# A nanobody against a Porphyromonas YraN family protein

The nanobody covers a surface of its target, a YraN family protein from Porphyromonas, where a charged helix turns into a largely hydrophobic strand, with a second helix and its trailing loop alongside. All the structures and binding effects described here are computed, and however plausible, none has been measured.

Target sequence: MSQLPKRSNGERSDGHQIELFIADELRKRGFVILEQNYKMGFLEVDLIALEGDVLCFIEVKARNRPFVLSELDVLIPPTKQQNMVQVADVFCRNLRGLRYSNVRYDYALVYLPDSTTPRQVQYIRNAFVPTLL

Starting nanobody: QVQLVESGGGSAQPGGSLRLSCAVSGSTSRIVAAGWFRQAPGKQRELVARIYPANGATNYADSVKGRFTISRDNGWNTVYLQSNSLKPEDSAVYYCNVIDYNRRTLEVYDYWGQGTQVTVSS

Numbering runs sequentially along each chain and follows no antibody scheme. At the start, the binder's CDR2 loop meets target Asp24, Arg27 and Lys28, all three CDRs converge on target Val32, and CDR3 reaches from target Leu34 and Glu35 to the loop around Arg96. Each new design is made from, and compared with, the best one so far, called the working design.

## Charged contacts of CDR3

R30M with E107D is predicted to bind worse. Binder Arg30 only grazes target Leu34, and methionine finds no lasting contact. The shorter Asp107 keeps the salt bridge to target Arg96, but binder Asp110 loses its contact with Leu98. Either substitution could be responsible, and neither is kept.

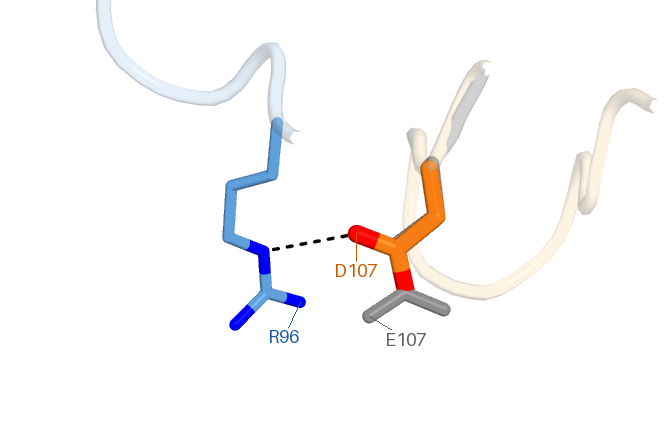
E107D beside target Arg96, with the old side chain in gray, the new one in orange and the target in blue. In every panel, a dashed line is a polar contact in that particular model; the text counts only contacts that most of the models share.

With R103M and D110N, computed binding goes down sharply. Binder Arg103 forms a salt bridge with target Glu35, and binder Asp110 rests against Leu98. Both substitutions remove a charge, but the variant cannot be placed reliably on the target, so its contacts offer no explanation.

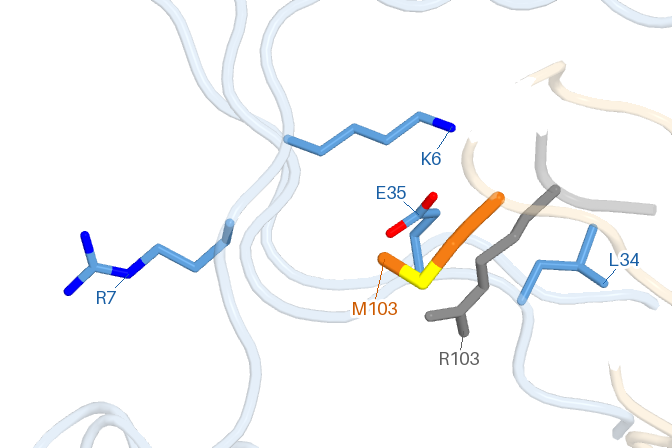
R103M with target Lys6, Arg7, Leu34 and Glu35.

The design carrying V32G, Y52T, R103Q and E107M is inferior by the score. Glycine gives up the contact between binder Val32 and target Val32, while threonine loses Tyr52's packing and its hydrogen bonds to the target backbone at Arg27 and Phe31. Both CDR3 salt bridges also go. The nanobody settles differently, with Gln103 bonding to target Glu44 and Met107 against target Ala62, Arg63 and Leu112, probably because several anchors vanish together.

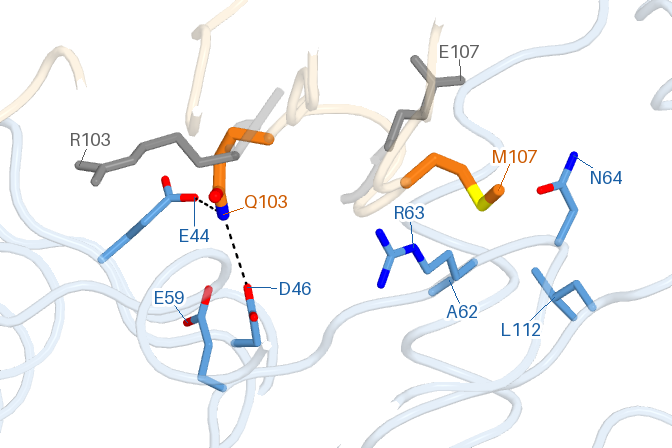
E107M and R103Q near target Glu44, Ala62, Arg63 and Leu112, with the old binder overlaid on the new pose.

## The charged helix and the middle of CDR3

A57M and T58V improve predicted binding, and both enter the working design. Neither original residue holds a steady contact. Met57 now lies along target Asp24, Arg27 and Lys28, a reminder that charged side chains have carbon stems a flexible nonpolar group can cover. Binder Asn59 also gains packing with Lys28 and a hydrogen bond to the Arg27 backbone. Val58 stays out of contact, though it could help indirectly.

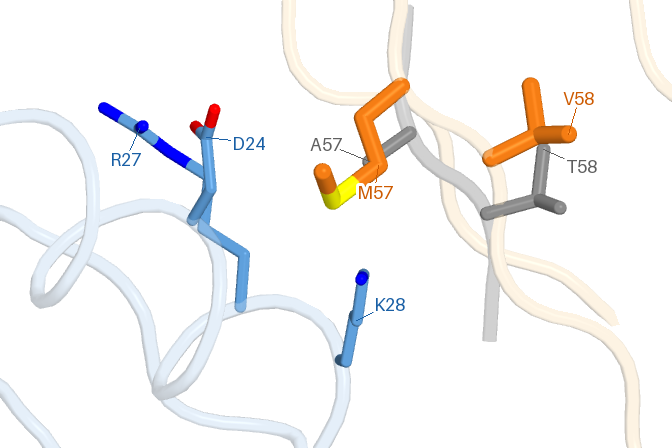
A57M and T58V with target Asp24, Arg27 and Lys28.

Predicted affinity decreases greatly with R103K and L106W. Binder Leu106 sits against target Phe91 and Asn94, its backbone hydrogen-bonded to that of Arg96. The variant has no dependable placement. Tryptophan may be too bulky here, or lysine may reproduce arginine's pairing with target Glu35 poorly.

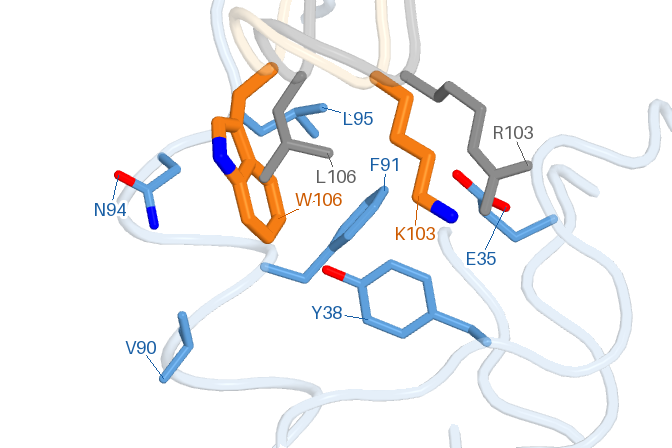
L106W and R103K near target Glu35, Phe91, Asn94 and Leu95.

Combining I99Y, Y101S, L106E and Y109K gives a design predicted to bind far worse. The original residues cover target Val32, Leu34 and Glu35, Phe91 and Asn94, and Gly97, respectively. No trustworthy complex emerges. Trading so much nonpolar surface for polar and charged groups is a likely cause, but no single substitution can be blamed.

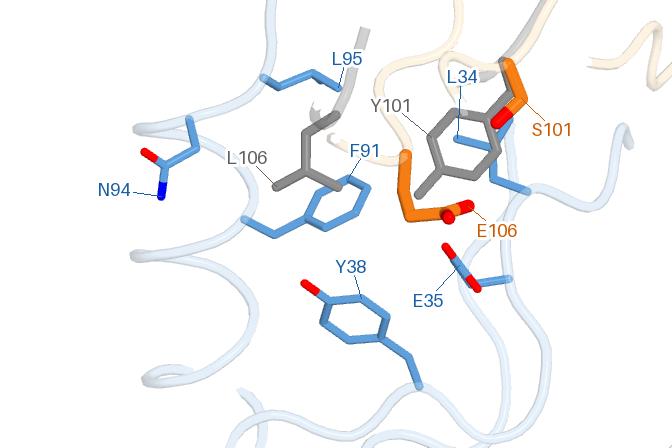
L106E and Y101S overlaid on the earlier design's pose, near target Leu34, Glu35, Phe91 and Asn94.

M57Y with L106Q reduces predicted binding. Tyr57 still meets target Arg27 and Lys28 but misses Asp24. Gln106 hydrogen-bonds to target Tyr38, abandoning leucine's packing and the backbone bond to Arg96. Binder Glu107 regains a salt bridge to Arg96, but binder Arg50 and Asn59 lose bonds to the target backbone. The new polar contacts apparently fail to repay these losses.

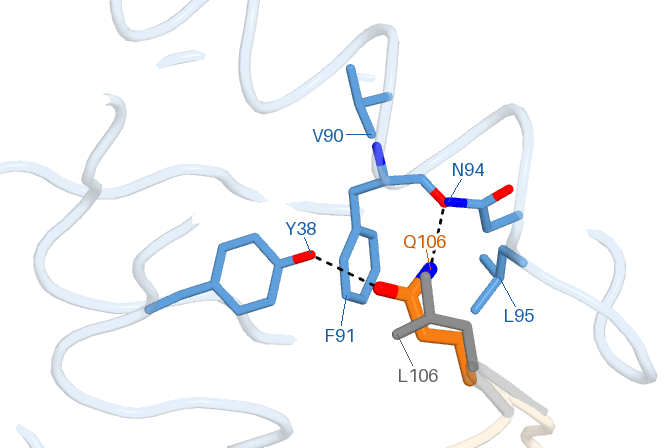
L106Q among target Tyr38, Val90, Phe91, Asn94 and Leu95.

## Along the strand and its neighbouring loops

Y101S and Y109N together are far inferior by the score. Binder Tyr101 lies over target Leu34 and Glu35 and hydrogen-bonds to the latter, while binder Tyr109 covers Gly97. Small polar side chains probably cannot replace both rings, although the variant's position is too uncertain to show what happens.

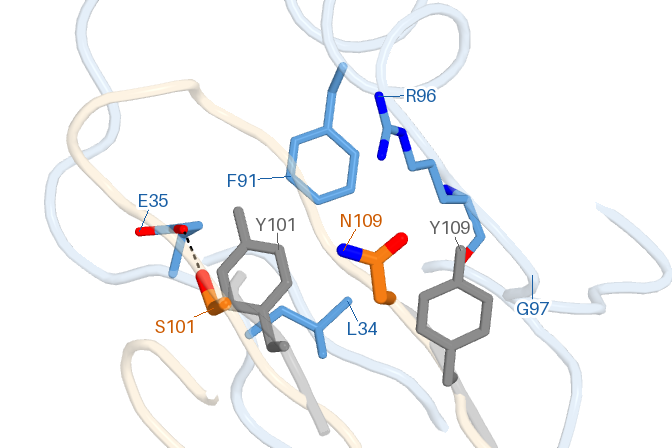
Y101S and Y109N with target Leu34, Glu35, Arg96 and Gly97.

Computed binding goes down with Y52V and V108I. Ile108 preserves valine's contacts with target Leu34, Leu95 and Leu98, along with its backbone bonds. Val52 touches only target Arg27, losing tyrosine's hydrogen bonds and its contact with target Phe31 and Val32. Position 52 is therefore the likelier cause.

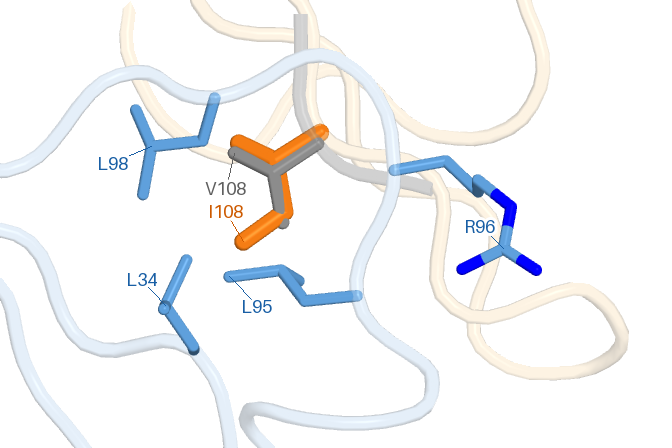
V108I among target Leu34, Leu95, Arg96 and Leu98.

A54G plus T105N is predicted to bind worse. Gly54 loses alanine's faint contact with target Arg27, and Asn105 skims target Asn94 just as threonine does. Elsewhere, binder Arg50 comes away from target Val32. Glycine may loosen CDR2, but the local contacts explain little.

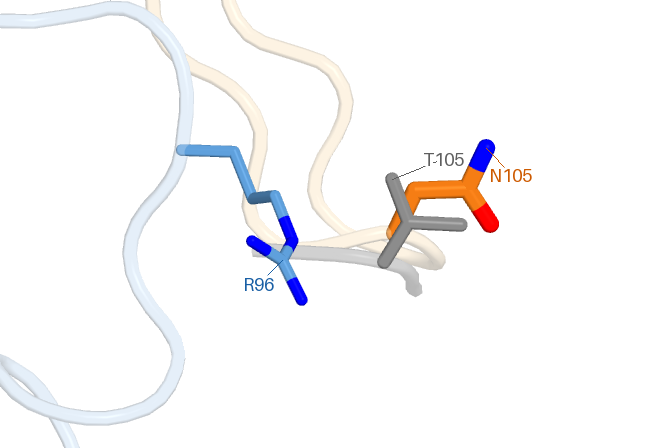
T105N beside target Arg96.

With R103G and L106I, predicted affinity increases, and the pair joins the working design. Ile106 keeps leucine's contacts and adds target Leu95, suggesting that its branching fits this hydrophobic patch well. Gly103 gives up the salt bridge to target Glu35, so that bridge appears dispensable in this setting. This does not show that removing it helps.

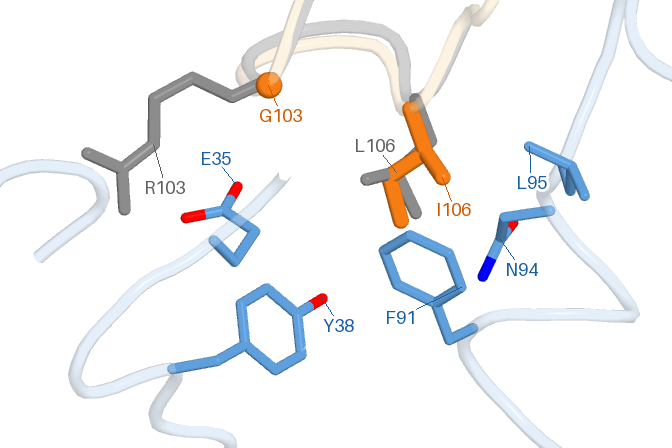
L106I and R103G near target Glu35, Phe91, Asn94 and Leu95.

## The helix and the turn that follows it

M57A, N59Y, G103R and Y109L yield a design that is superior by the score, and all four are carried forward. Tyr59 exchanges asparagine's bond to the target Arg27 backbone for packing against Arg29 and Gly30, where the absence of a glycine side chain may leave room for a flat ring. Arg103 restores the salt bridge to target Glu35. Binder Tyr52 gains a bond to the Gly30 backbone and contact with Phe31, and binder Asp110 meets Leu98. These gains seem to outweigh the lighter touch of Ala57 on the helix and of Leu109 on target Gly97.

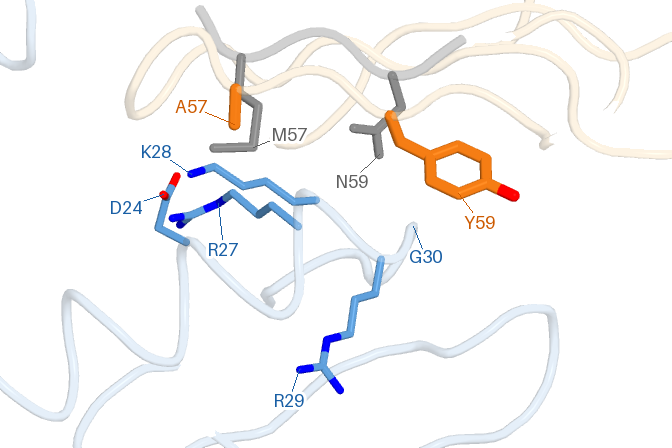
N59Y and M57A with target Asp24, Arg27, Lys28, Arg29 and Gly30.

R30N and N55Y leave predicted binding essentially unchanged, so the working design stands. Binder Arg30 by now hydrogen-bonds to the backbone of target Leu34, and binder Asn55 to target Asp24. Neither replacement holds a contact, and binder Tyr52 loses its links to target Gly30 and Val32. The contacts do not explain why this costs so little.

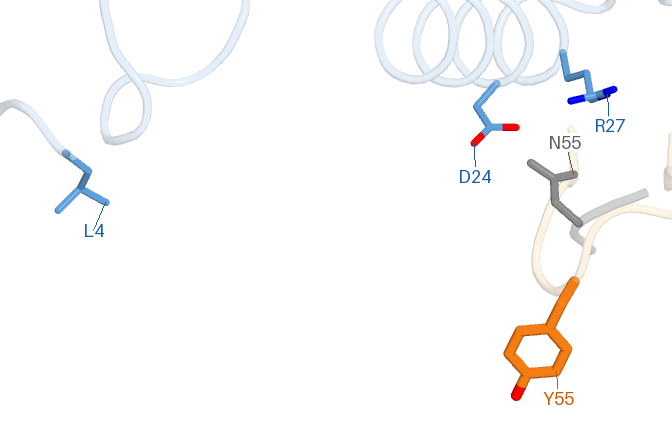
N55Y near target Leu4, Asp24 and Arg27.

## The hydrophobic patch under CDR3

Y59V with I106F sends computed binding steeply down. The working design sets Tyr59 against the target's turn and Ile106 against Phe91, Asn94 and Leu95, whereas the variant finds no convincing arrangement. Like the earlier tryptophan, phenylalanine may be too large at position 106, though losing the ring at 59 could also matter.

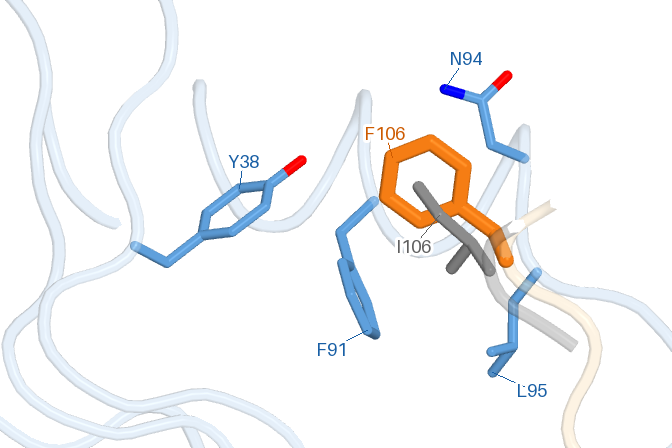
I106F among target Tyr38, Phe91, Asn94 and Leu95.

Predicted binding is reduced by N55R, T105I, I106V and E107G. Val106 retains isoleucine's partners, and Ile105 remains peripheral. Arg55 lies against target Asp24 without asparagine's hydrogen bond or a salt bridge, and Gly107 nearly lets go of target Arg96. Binder Ala57 gains contact with Arg27, while binder Asp110 loses Leu98. Several modest losses may be adding up.

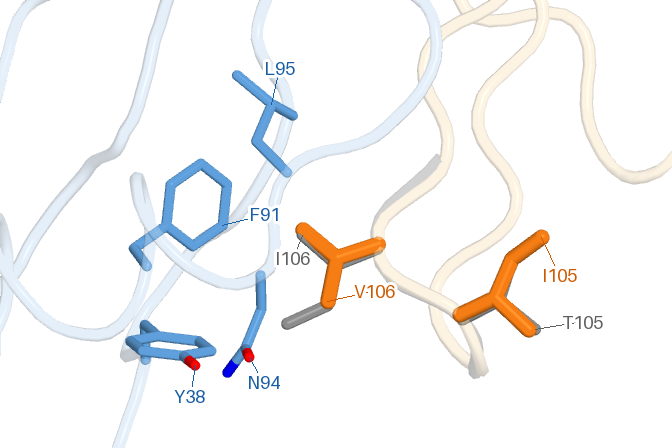
I106V and T105I with target Tyr38, Phe91, Asn94 and Leu95.

The design with V108W and D110V is predicted to bind much worse. Binder Val108 nestles among target Leu34, Leu95 and Leu98, pairing its backbone with those of Arg96 and Leu98, and binder Asp110 also touches Leu98. Tryptophan could crowd this pocket and disrupt the pairing, but there is no reliable structure to confirm it.

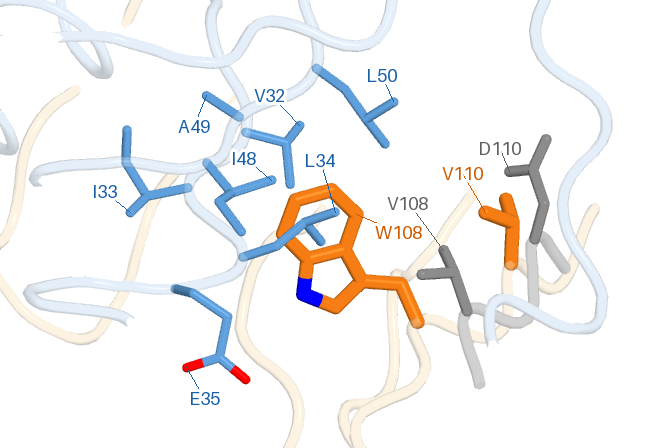
V108W and D110V near target Val32, Ile33, Leu34 and Leu50.

## CDR2 at target Asp24 and Arg27

Y52D and E107Y cause a large decrease in predicted affinity. Tyr107 rests against target Arg96 as glutamate does. Asp52 makes a salt bridge with target Arg27 but forfeits tyrosine's bonds to the target backbone and its contact with target Phe31 and Val32. A complementary charge seems a poor exchange for a residue that both packs and hydrogen-bonds.

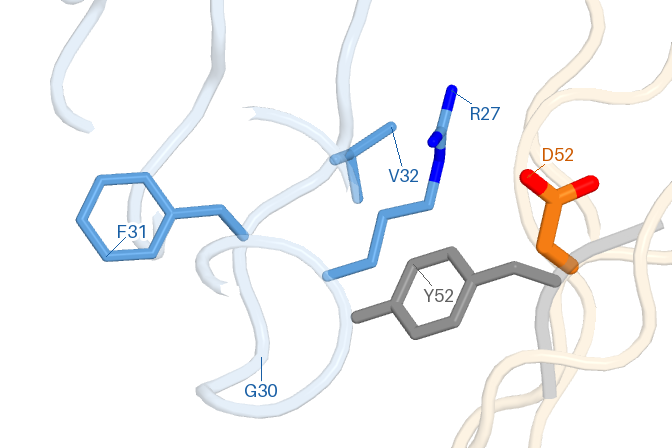
Y52D with target Arg27, Gly30, Phe31 and Val32.

With S29F and N55T, computed binding goes up, and both are kept. Thr55 preserves the hydrogen bond to target Asp24 and adds packing, plausibly because threonine carries a methyl beside its hydroxyl. Binder Ala57 gains contact with Arg27, while binder Val108 loses Leu95. Phe29 has no lasting target contact, but an indirect contribution cannot be excluded.

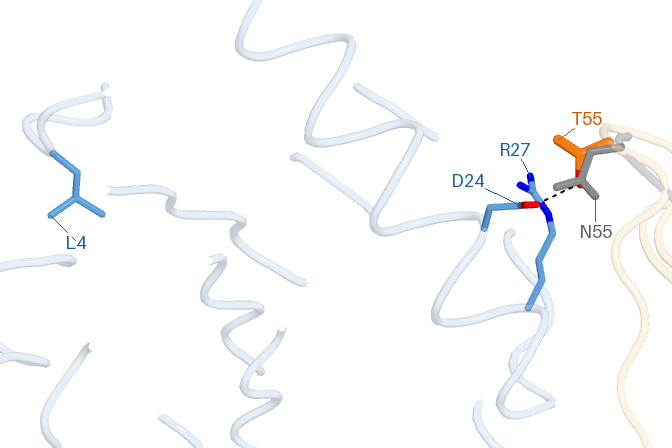
N55T near target Leu4, Asp24 and Arg27.

## The whole interface

This last design is the best overall: QVQLVESGGGSAQPGGSLRLSCAVSGSTFRIVAAGWFRQAPGKQRELVARIYPATGAVYYADSVKGRFTISRDNGWNTVYLQSNSLKPEDSAVYYCNVIDYNRRTIEVLDYWGQGTQVTVSS

It differs from the start by S29F, N55T, T58V, N59Y, L106I and Y109L. It is predicted to bind far better than the starting nanobody, and its interface is modelled with confidence.

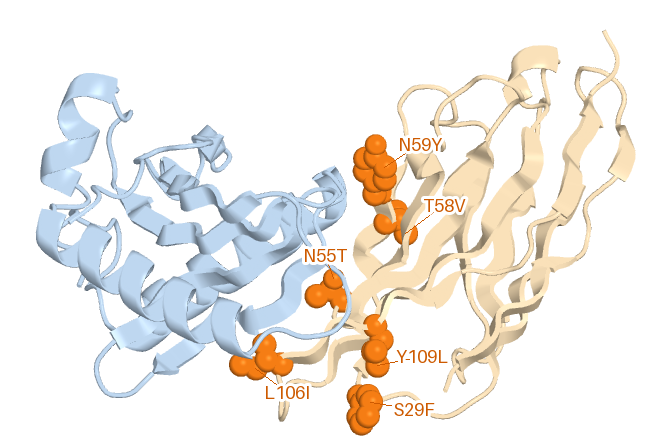
The final complex, with the target in pale blue, the binder in pale orange and side chains that differ from the start as orange spheres.

Because substitutions always come in groups, preferences at single positions are inferences. In the binder's CDR2, the predictions favor tyrosine at 52 to cover target Arg27, Phe31 and Val32 while bonding to the backbone, a small hydrogen-bonding residue such as threonine at 55 facing Asp24, and tyrosine at 59 over the turn. Binder Val32, Ala33, Arg50 and Ile99 surround target Val32.

In CDR3, they favor keeping Tyr101 over target Leu34 and Glu35, with compact branched side chains, Ile106 and Val108, filling the hydrophobic patch and pairing their backbones with the target's loop. Binder Arg103 suits target Glu35 but appears optional. The predictions argue against large aromatics at binder positions 106 and 108, polar or charged residues at 106, and small replacements for Tyr52 or Tyr101.